# Side-chain changes at the interface of a minibinder and a C-deglycosylation enzyme subunit

The target was the beta subunit of a C-deglycosylation enzyme from Sphingomonadales, or possibly one domain of it: MFDKYILVDGSLRETADGFAFDAMLGYYRGLGLSMIEDLVVSIDGDPVSRDAISFDEGKGPITLDDMEQAYDRRWPFGNKATIAVKRPEALGAGDHQLSLKEVLRISYLPFPLVAEDSKMLTLAPTAAA

The starting design was a 74-residue minibinder: NEFLKRLFRRLLRRADGGKGNMTPEQLEKAIPEMMKSALRILERMGMSDLQIDMYMMMFSQMAEDYIEEMRRQQ

Modelled complex:
């Protein structure tokens, strides 16, 4: 089972308007972004709104809604993507329980593939500068 | 499945340089590349998409079982 490698260790970080982390596709063949039905995130047990999430496989941040029409973009297997979350409250340094569920449309399956990971990730104190 | 067992052992030997001294943590880090290699082999064999998915699930389970056994022996 590959699911426990979805959340990338050491990738949790603060951003200007929230936090971000890196993730791996939970399917060992690459997938077009339009086939990602949902990315469901929670932090410390708190669910994150779908509208607060952006995704970036390397071609620039994109909303989950805009991914539905992104037929020219793909997430290759083995490549990290960045998931950024808008959050008005700072997350704060320390350990945080992060959960990600990937809901994936696989063309030859009659149902979505669900891949998920949940683990404790450490947010380092923000460096000066 | 004897084919998958031989494939897993071959890729495992490749990952550890034939020494047989890899830690569970080192093996966990090597699993993604081993799975990519296994996928390429299965694709070249002309299996259907569903067959490949079944074999890859079995391969990943064999890797998990091997890691569990290594930890038990520590």
């Amino acid at each position: 089972m590959f699911d426990k490698y979805i959340l990338v260790d050491g990738s949790l970080r603060e951003t200007a308007d929230g936090f971000a982390f890196d993730a791996m596709l939970g399917y060992y063949r690459g997938l077009g972004l339009s086939m990602i039905e949902d990315l469901v995130v929670s932090i410390d047990g708190d669910p994150v709104s779908r509208d607060a999430i952006s995704f970036d496989e390397g071609k620039g941040p994109i909303t989950l809604d805009d991914m539905e029409q992104a037929y020219d973009r793909r997430w290759p297997f083995g490549n990290k993507a960045t998931i950024a979350v808008k959050r008005p409250e700072a997350l704060g340094a320390g350990d945080h329980q992060l959960s990600l569920k990937e809901v994936l449309r696989i063309s030859y399956l009659p149902f979505p593939l669900v891949a998920e990971d949940s683990k404790m990730l450490t947010l380092a104190p923000t460096a000066a500068a | 499945n004897e084919f998958l067992k031989r494939l897993f052992r071959r890729l495992l030997r490749r990952a550890d340089g034939g020494k047989g001294n890899m830690t569970p943590e080192q093996l966990e880090k090597a699993i993604p590349e081993m799975m990519k290699s296994a996928l390429r082999i299965l694709e070249r064999m002309g299996m259907s998409d569903l067959q490949i998915d079944m074999y890859m699930m079995m391969f990943s389970q064999m890797a998990e079982d091997y890691i569990e056994e290594m930890r038990r022996q520590q």

The site considered here was formed by loops of the target. It comprised the N-terminal stretch of Met1, Phe2, Asp3, Lys4 and Tyr5, a segment bearing Met24, Tyr27, Tyr28 and Arg29, and the pairs Phe77 and Gly78, and Tyr108 and Leu109. All structures and outcomes described were computed by a predictive model, and none was measured in the laboratory.

Each step introduced mutations into the template, meaning the best design up to that point, and was judged against it. Mutated positions always belong to the binder. The first template was the starting design, which the model could not place on the target with confidence.

## The binder's second and third helices

The first step introduced Asp49Arg and Met56Arg into helix 3, where neither original residue had an assignable partner. The pair was predicted to weaken binding and was discarded. It replaced an acid and a hydrophobic residue with two long positive side chains, but the placement remained uncertain and offered no structural explanation.

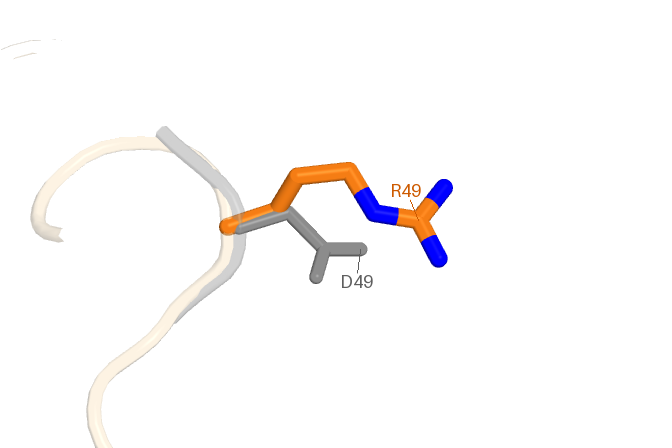
Asp49Arg, with the old binder laid onto the new pose and no target residue near enough to draw; in the close-ups, old side chains are gray, new ones orange and target residues blue. In every panel, a dashed line is a polar contact in that particular model; the text counts only contacts that most of the models share.

Step 2 combined Met35Lys and Lys36Arg, at adjacent helix 2 positions that likewise had no defined contacts. Predicted binding weakened, so the template stood. Again no reliable complex emerged. Of the two mutations, the first was chemically the greater, since it put a charge in place of a nonpolar side chain.

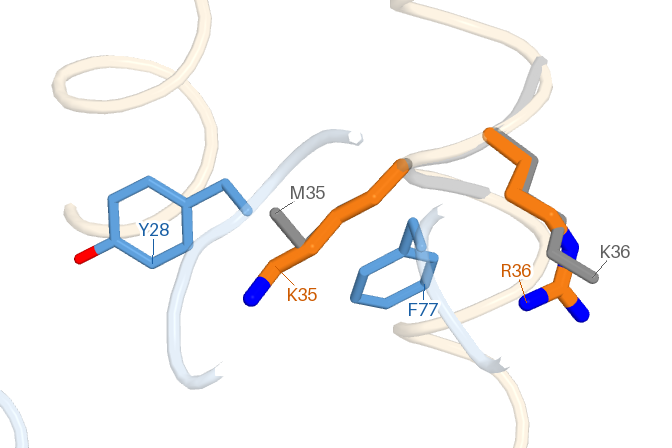
Met35Lys and Lys36Arg near target Tyr28 and Phe77, with the old binder laid onto the new pose.

In step 3, Leu39Trp enlarged a hydrophobic residue of helix 2 while Ile52Ala shortened one of helix 3, both without known partners. This variant was expected to bind more weakly and was set aside. Its position was too uncertain to show whether the added bulk or the lost surface mattered.

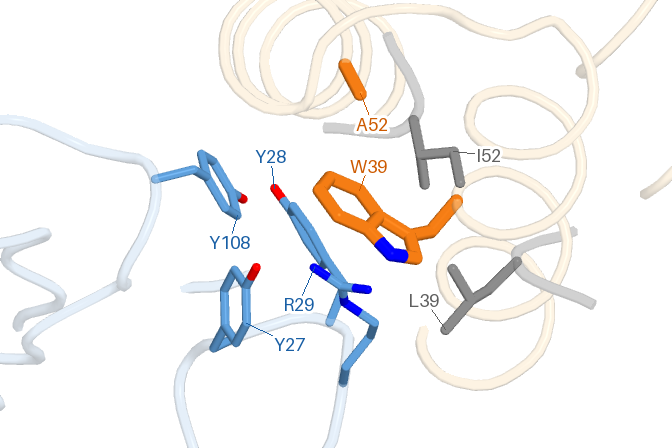
Leu39Trp and Ile52Ala with target Tyr27, Tyr28, Arg29 and Tyr108.

Step 4 placed aromatic rings at two sites with no established contacts, through Leu39Tyr and Asp49Phe. The model predicted weaker binding, and neither was kept. Although the site contained several aromatic residues, supplying more rings did not settle the binder against it.

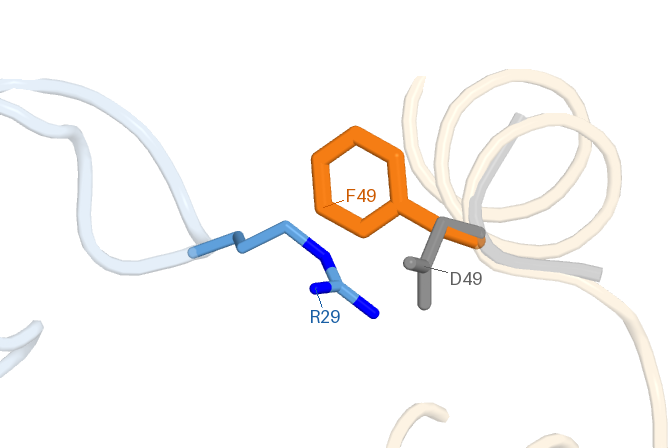
Asp49Phe beside target Arg29, with the old binder laid onto the new pose.

Ile52Met and Met56Val, in step 5, changed the shapes of two hydrophobic residues one turn apart on helix 3, whose partners were still undefined. They were predicted to weaken binding and were dropped. With no credible arrangement before or after, contacts could not account for the difference.

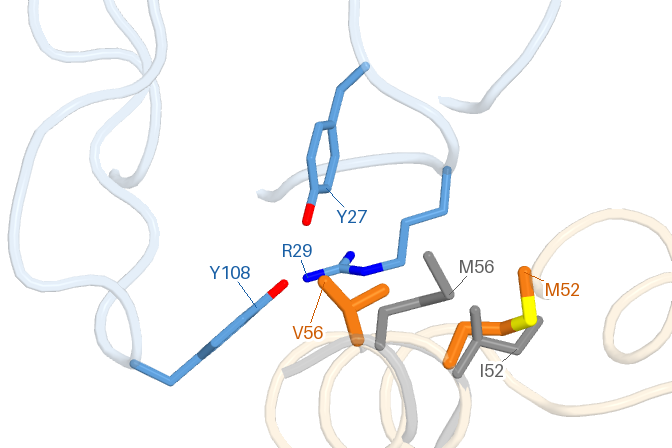
Met56Val and Ile52Met near target Tyr27, Arg29 and Tyr108, with the old binder laid onto the new pose.

Step 6 paired Leu50Tyr with Glu64Leu, at widely separated helix 3 positions that also lacked assigned contacts. Computed binding was weaker, leaving the starting design as the template. Adding a ring and removing a negative charge had left the binder's placement unresolved.

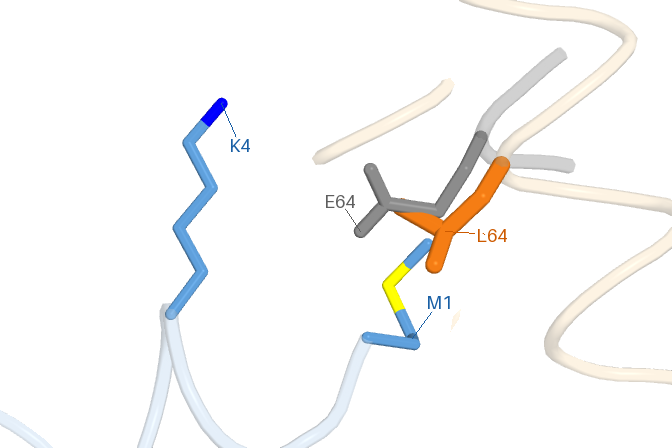
Glu64Leu with target Met1 and Lys4.

Step 7 made Pro32Ile in helix 2 and Met57Gln in helix 3, where neither old residue could be tied to the target. The pair was predicted to strengthen binding greatly, and the variant became the template. The binder now had a defined position, with Ile32 lying against target Met24, Phe77 and Gly78, and Gln57 against target Met1. Proline cannot donate a backbone hydrogen bond and tends to distort helices, so isoleucine may have both regularized helix 2 and supplied a branched hydrophobic surface to the target. The share owed to Gln57 could not be separated.

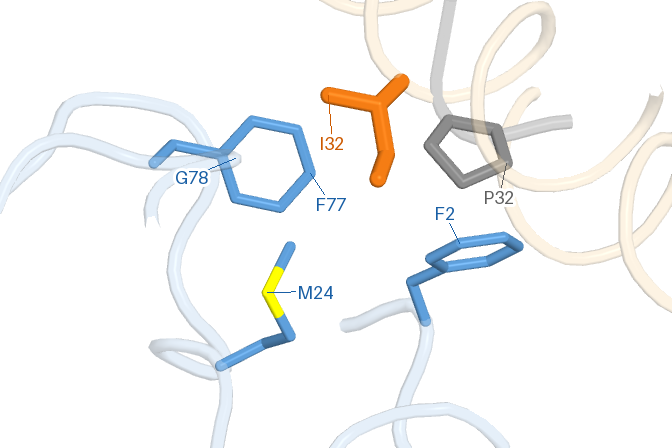
Pro32Ile among target Phe2, Met24, Phe77 and Gly78.

## Contacts with the target's N-terminus and Arg29

Step 8 introduced Asp49Glu and Glu64His. In the template, Asp49 formed a salt bridge with target Arg29 and rested on target Tyr108. Glu64 lay along target Phe2, Lys4 and Tyr5 and made a hydrogen bond to the backbone of target Asp3. Predicted binding fell sharply, and the variant was rejected. It could no longer be placed reliably. Glutamate preserved the charge at position 49 but lengthened its reach, while histidine changed both charge and shape at position 64. Either might have upset a polar contact that depended on precise geometry.

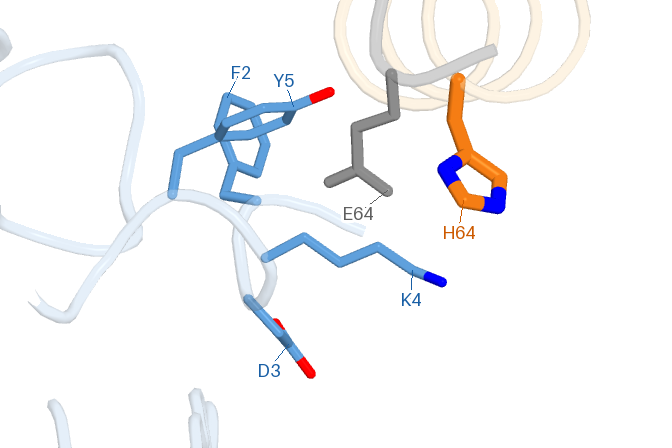
Glu64His with target Phe2, Asp3, Lys4 and Tyr5.

Gln57Asn and Ile67Phe followed in step 9, replacing residues that met target Met1 and target Phe2 and Tyr5, respectively. The combination was predicted to weaken binding and was not retained. Asn57 only grazed Met1, and Phe67 kept just a marginal contact with Tyr5. Binder Met56 also lost its hold on Met1. Asparagine was probably too short, and the rigid phenyl ring may have fitted poorly where an aliphatic side chain had nestled against two target rings.

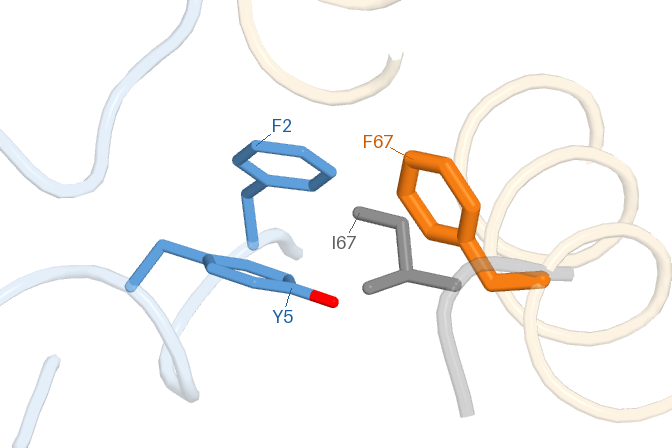
Ile67Phe with target Phe2 and Tyr5.

Step 10 combined Met35Gln with Ser60Ala. Met35 had been in contact with target Phe2 and Phe77, whereas Ser60 only brushed target Met1 and Phe2. A large loss of binding was predicted, and the template stayed. Gln35 still met both phenylalanines, and Ala60 just reached Phe2. Binder Ala63 moved onto Phe2, but Met56 left Met1, and Glu64 lost both target Tyr5 and its hydrogen bond to target Asp3. A polar amide plausibly suited the two rings less well than methionine did, although the loss of the serine hydroxyl could also have contributed.

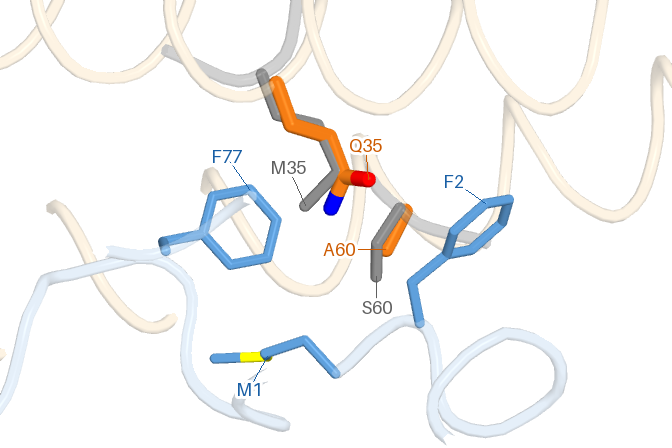
Met35Gln and Ser60Ala with target Met1, Phe2 and Phe77.

Step 11 neutralized two acids of helix 2 through Glu28Gln and Glu43Ile. Binder Glu28 had rested on target Tyr5, close to the like charge of target Asp9, and Glu43 had formed a salt bridge with target Arg29. The variant was expected to bind far more weakly and was discarded. Its placement became uncertain. Any relief of repulsion near Asp9 was apparently outweighed, perhaps by the lost salt bridge or by an effect on the helix itself.

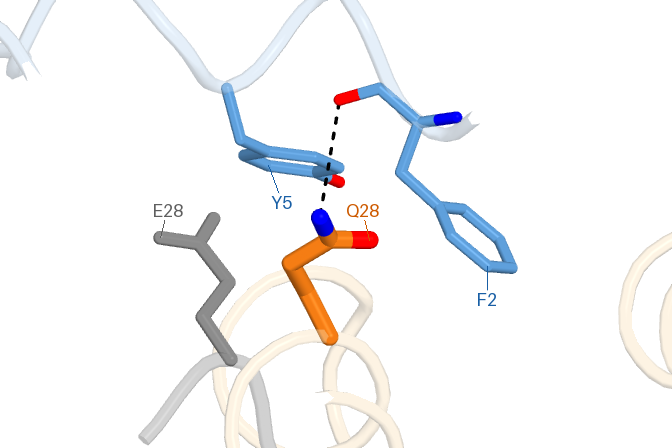
Glu28Gln with target Phe2 and Tyr5.

In step 12, Gln57Asp and Ala63Tyr replaced the glutamine lying on target Met1 and an alanine at the fringe of target Phe2. These mutations were predicted to weaken binding severely, and neither was carried forward. Asp57 now touched and hydrogen-bonded to target Tyr28, while Tyr63 made only a glancing contact with target Tyr5. Binder Asp49, Ile52 and Asp53 gained interactions with target Arg29, but helix 2 lost those of Ile31 with Phe2, Leu39 with Tyr28 and Glu43 with Arg29. The pattern suggested a shifted binder, whose new polar contacts did not repay the packing given up.

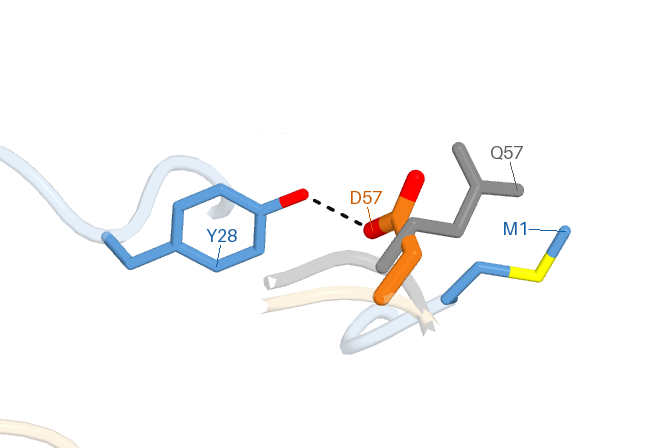
Gln57Asp with target Met1 and Tyr28.

## Packing around target Tyr28 and Phe2

Step 13 introduced Leu39Phe and Met58Glu. Leu39 had lain against target Tyr28 and Arg29, and Met58 had no persistent partner on the target. The pair was predicted to strengthen binding, and both mutations entered the template. Phe39 kept the same partners, while Glu58 made no steady contact. Binder Lys36 gained a hydrogen bond to the backbone of target Phe77, and the salt bridge from Glu43 to Arg29 disappeared, which suggested that this bridge was dispensable.

A flat ring may have covered the tyrosine and arginine better than leucine did, although Glu58 could have helped indirectly. Tryptophan and tyrosine at position 39 had appeared only in paired mutations of the unplaced starting design, so they were not comparable tests of an aromatic residue.

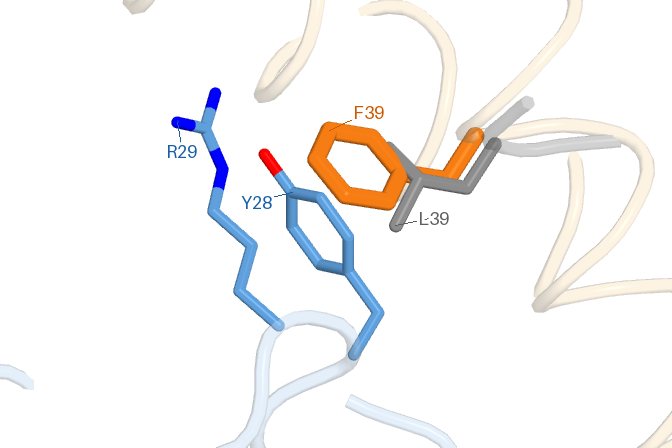
Leu39Phe against target Tyr28 and Arg29.

Ile31Ala and Ile67Leu made up step 14. Both isoleucines had touched target Phe2, and Ile67 also met target Tyr5. Predicted binding strengthened, and this variant took over as the template. Ala31 and Leu67 retained those contacts, and binder Ala63 now settled onto Phe2. Both new residues favor helices more than isoleucine does, and the smaller one may have let the target ring sit closer. Together with step 9, this suggested that position 67 preferred an aliphatic side chain to an aromatic one, though neither step tested it alone.

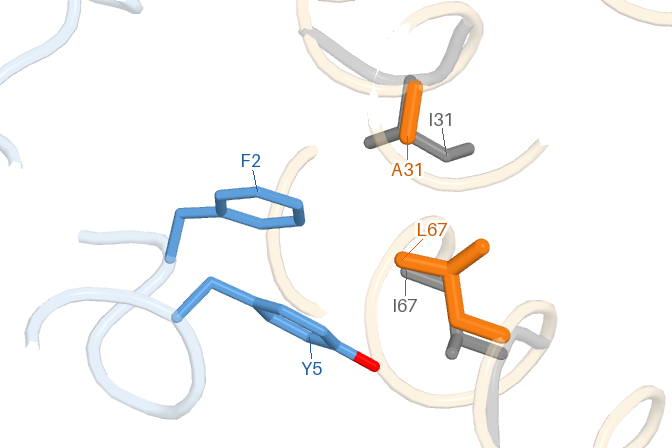
Ile67Leu and Ile31Ala around target Phe2 and Tyr5.

Step 15 combined the reversion Phe39Leu with Asp53Thr. Phe39 had covered target Tyr28 and Arg29, and Asp53 had both touched and hydrogen-bonded to target Tyr28 and Tyr108. The model predicted weaker binding, so the template was unchanged. Leu39 kept the same partners, and the Glu43 salt bridge returned. Thr53 preserved both hydrogen bonds and added a backbone one to Tyr28, but no longer lay against Tyr108. Binder Ile32, Leu50 and Met56 lost contact with target Gly78, Tyr108 and Met1, respectively. As in step 12, extra polar interactions seemed not to compensate for looser packing.

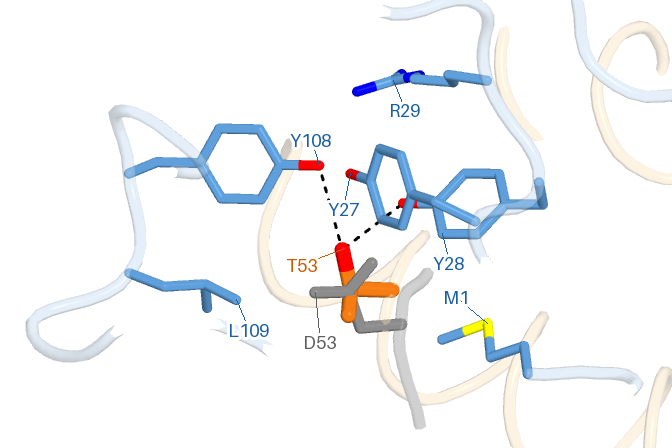
Asp53Thr with target Met1, Tyr27, Tyr28, Arg29, Tyr108 and Leu109.

## Charged residues facing the target loops

Step 16 made Ala63Arg and Glu64Met. Ala63 had sat against target Phe2, and Glu64 had spanned target Phe2, Lys4 and Tyr5 while bonding to the backbone of target Asp3. Binding was predicted to be much weaker, and the pair was rejected. No dependable placement remained. Arginine was probably too large for the space beside Phe2, and methionine could not reproduce the hydrogen bonding of a carboxylate. Leucine, histidine and methionine at position 64 had now all accompanied predicted losses, always alongside a second mutation.

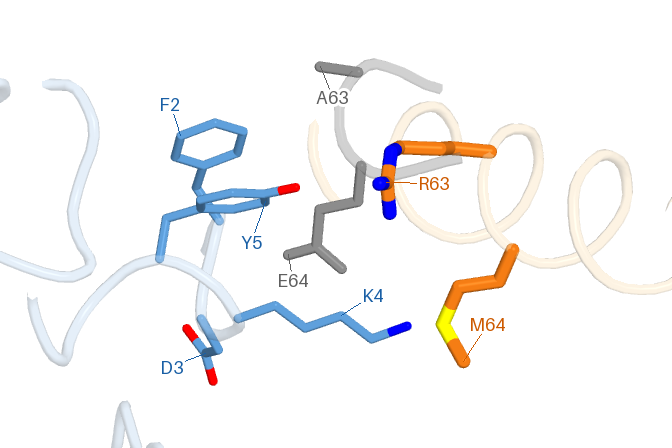
Glu64Met and Ala63Arg near target Phe2, Asp3, Lys4 and Tyr5, with the variant laid onto the earlier design's pose.

Step 17 introduced Lys36Glu and Asp49Ser. Lys36 had lain on target Phe77 and hydrogen-bonded to its backbone, while Asp49 had paired with target Arg29 and touched target Tyr108. The result was a steep decline in predicted binding, and the template was retained. The variant had no well-defined position on the target. Glutamate could not donate a hydrogen bond as lysine had, and serine could not form a salt bridge, so two anchors were probably removed at once.

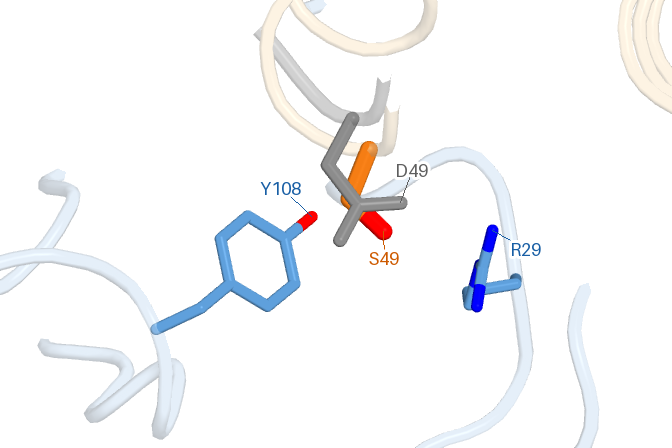
Asp49Ser with target Arg29 and Tyr108.

## What the predictions favor at this site

The best design overall was that of step 14, which carried Ile31Ala, Pro32Ile, Leu39Phe, Met57Gln, Met58Glu and Ile67Leu. It had a confidently modelled interface and was predicted to bind far more strongly than the starting design.

Its sequence was: NEFLKRLFRRLLRRADGGKGNMTPEQLEKAAIEMMKSAFRILERMGMSDLQIDMYMQEFSQMAEDYLEEMRRQQ

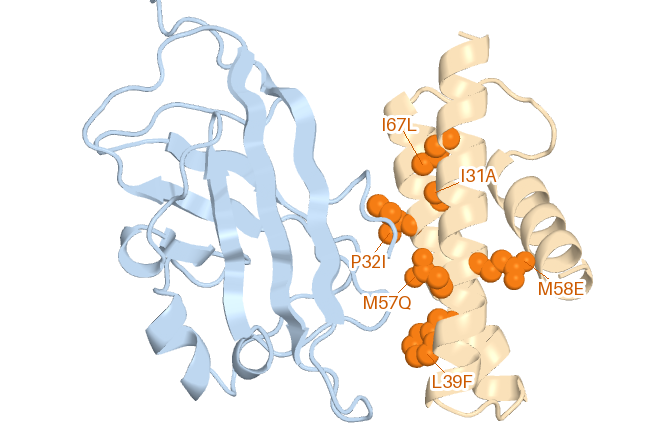
The final complex, with the target in pale blue, the binder in pale orange and the side chains that differ from the start as orange spheres.

The predictions favored two helices presenting closely fitted nonpolar surfaces to the target's loops. Target Phe2 was met by small residues at binder positions 31 and 63, methionine at 35 and leucine at 67. Isoleucine at 32 covered target Met24, Phe77 and Gly78, and phenylalanine at 39 lay on target Tyr28 and Arg29. On helix 3, Leu50 met target Tyr108, Ile52 and Met56 met Tyr28, and Met56 and Gln57 reached target Met1.

The favored polar residues were aspartate at 49 for target Arg29, aspartate at 53 for the two tyrosines 28 and 108, lysine at 36 for the Phe77 backbone, and glutamate at 64 for the target's Asp3 backbone. Binder Glu28 also rested on target Tyr5, and Glu68 formed a salt bridge with target Lys4, although position 68 was never varied.

Because every step changed two residues, preferences at single positions remained inferences. Within that limit, the predictions argued against proline at 32, a polar residue at 35, a shortened side chain at 57, bulk at 63 and a ring at 67. They also disfavored replacing the charged residues at 36, 49 and 64, or trading close packing for additional hydrogen bonds and salt bridges.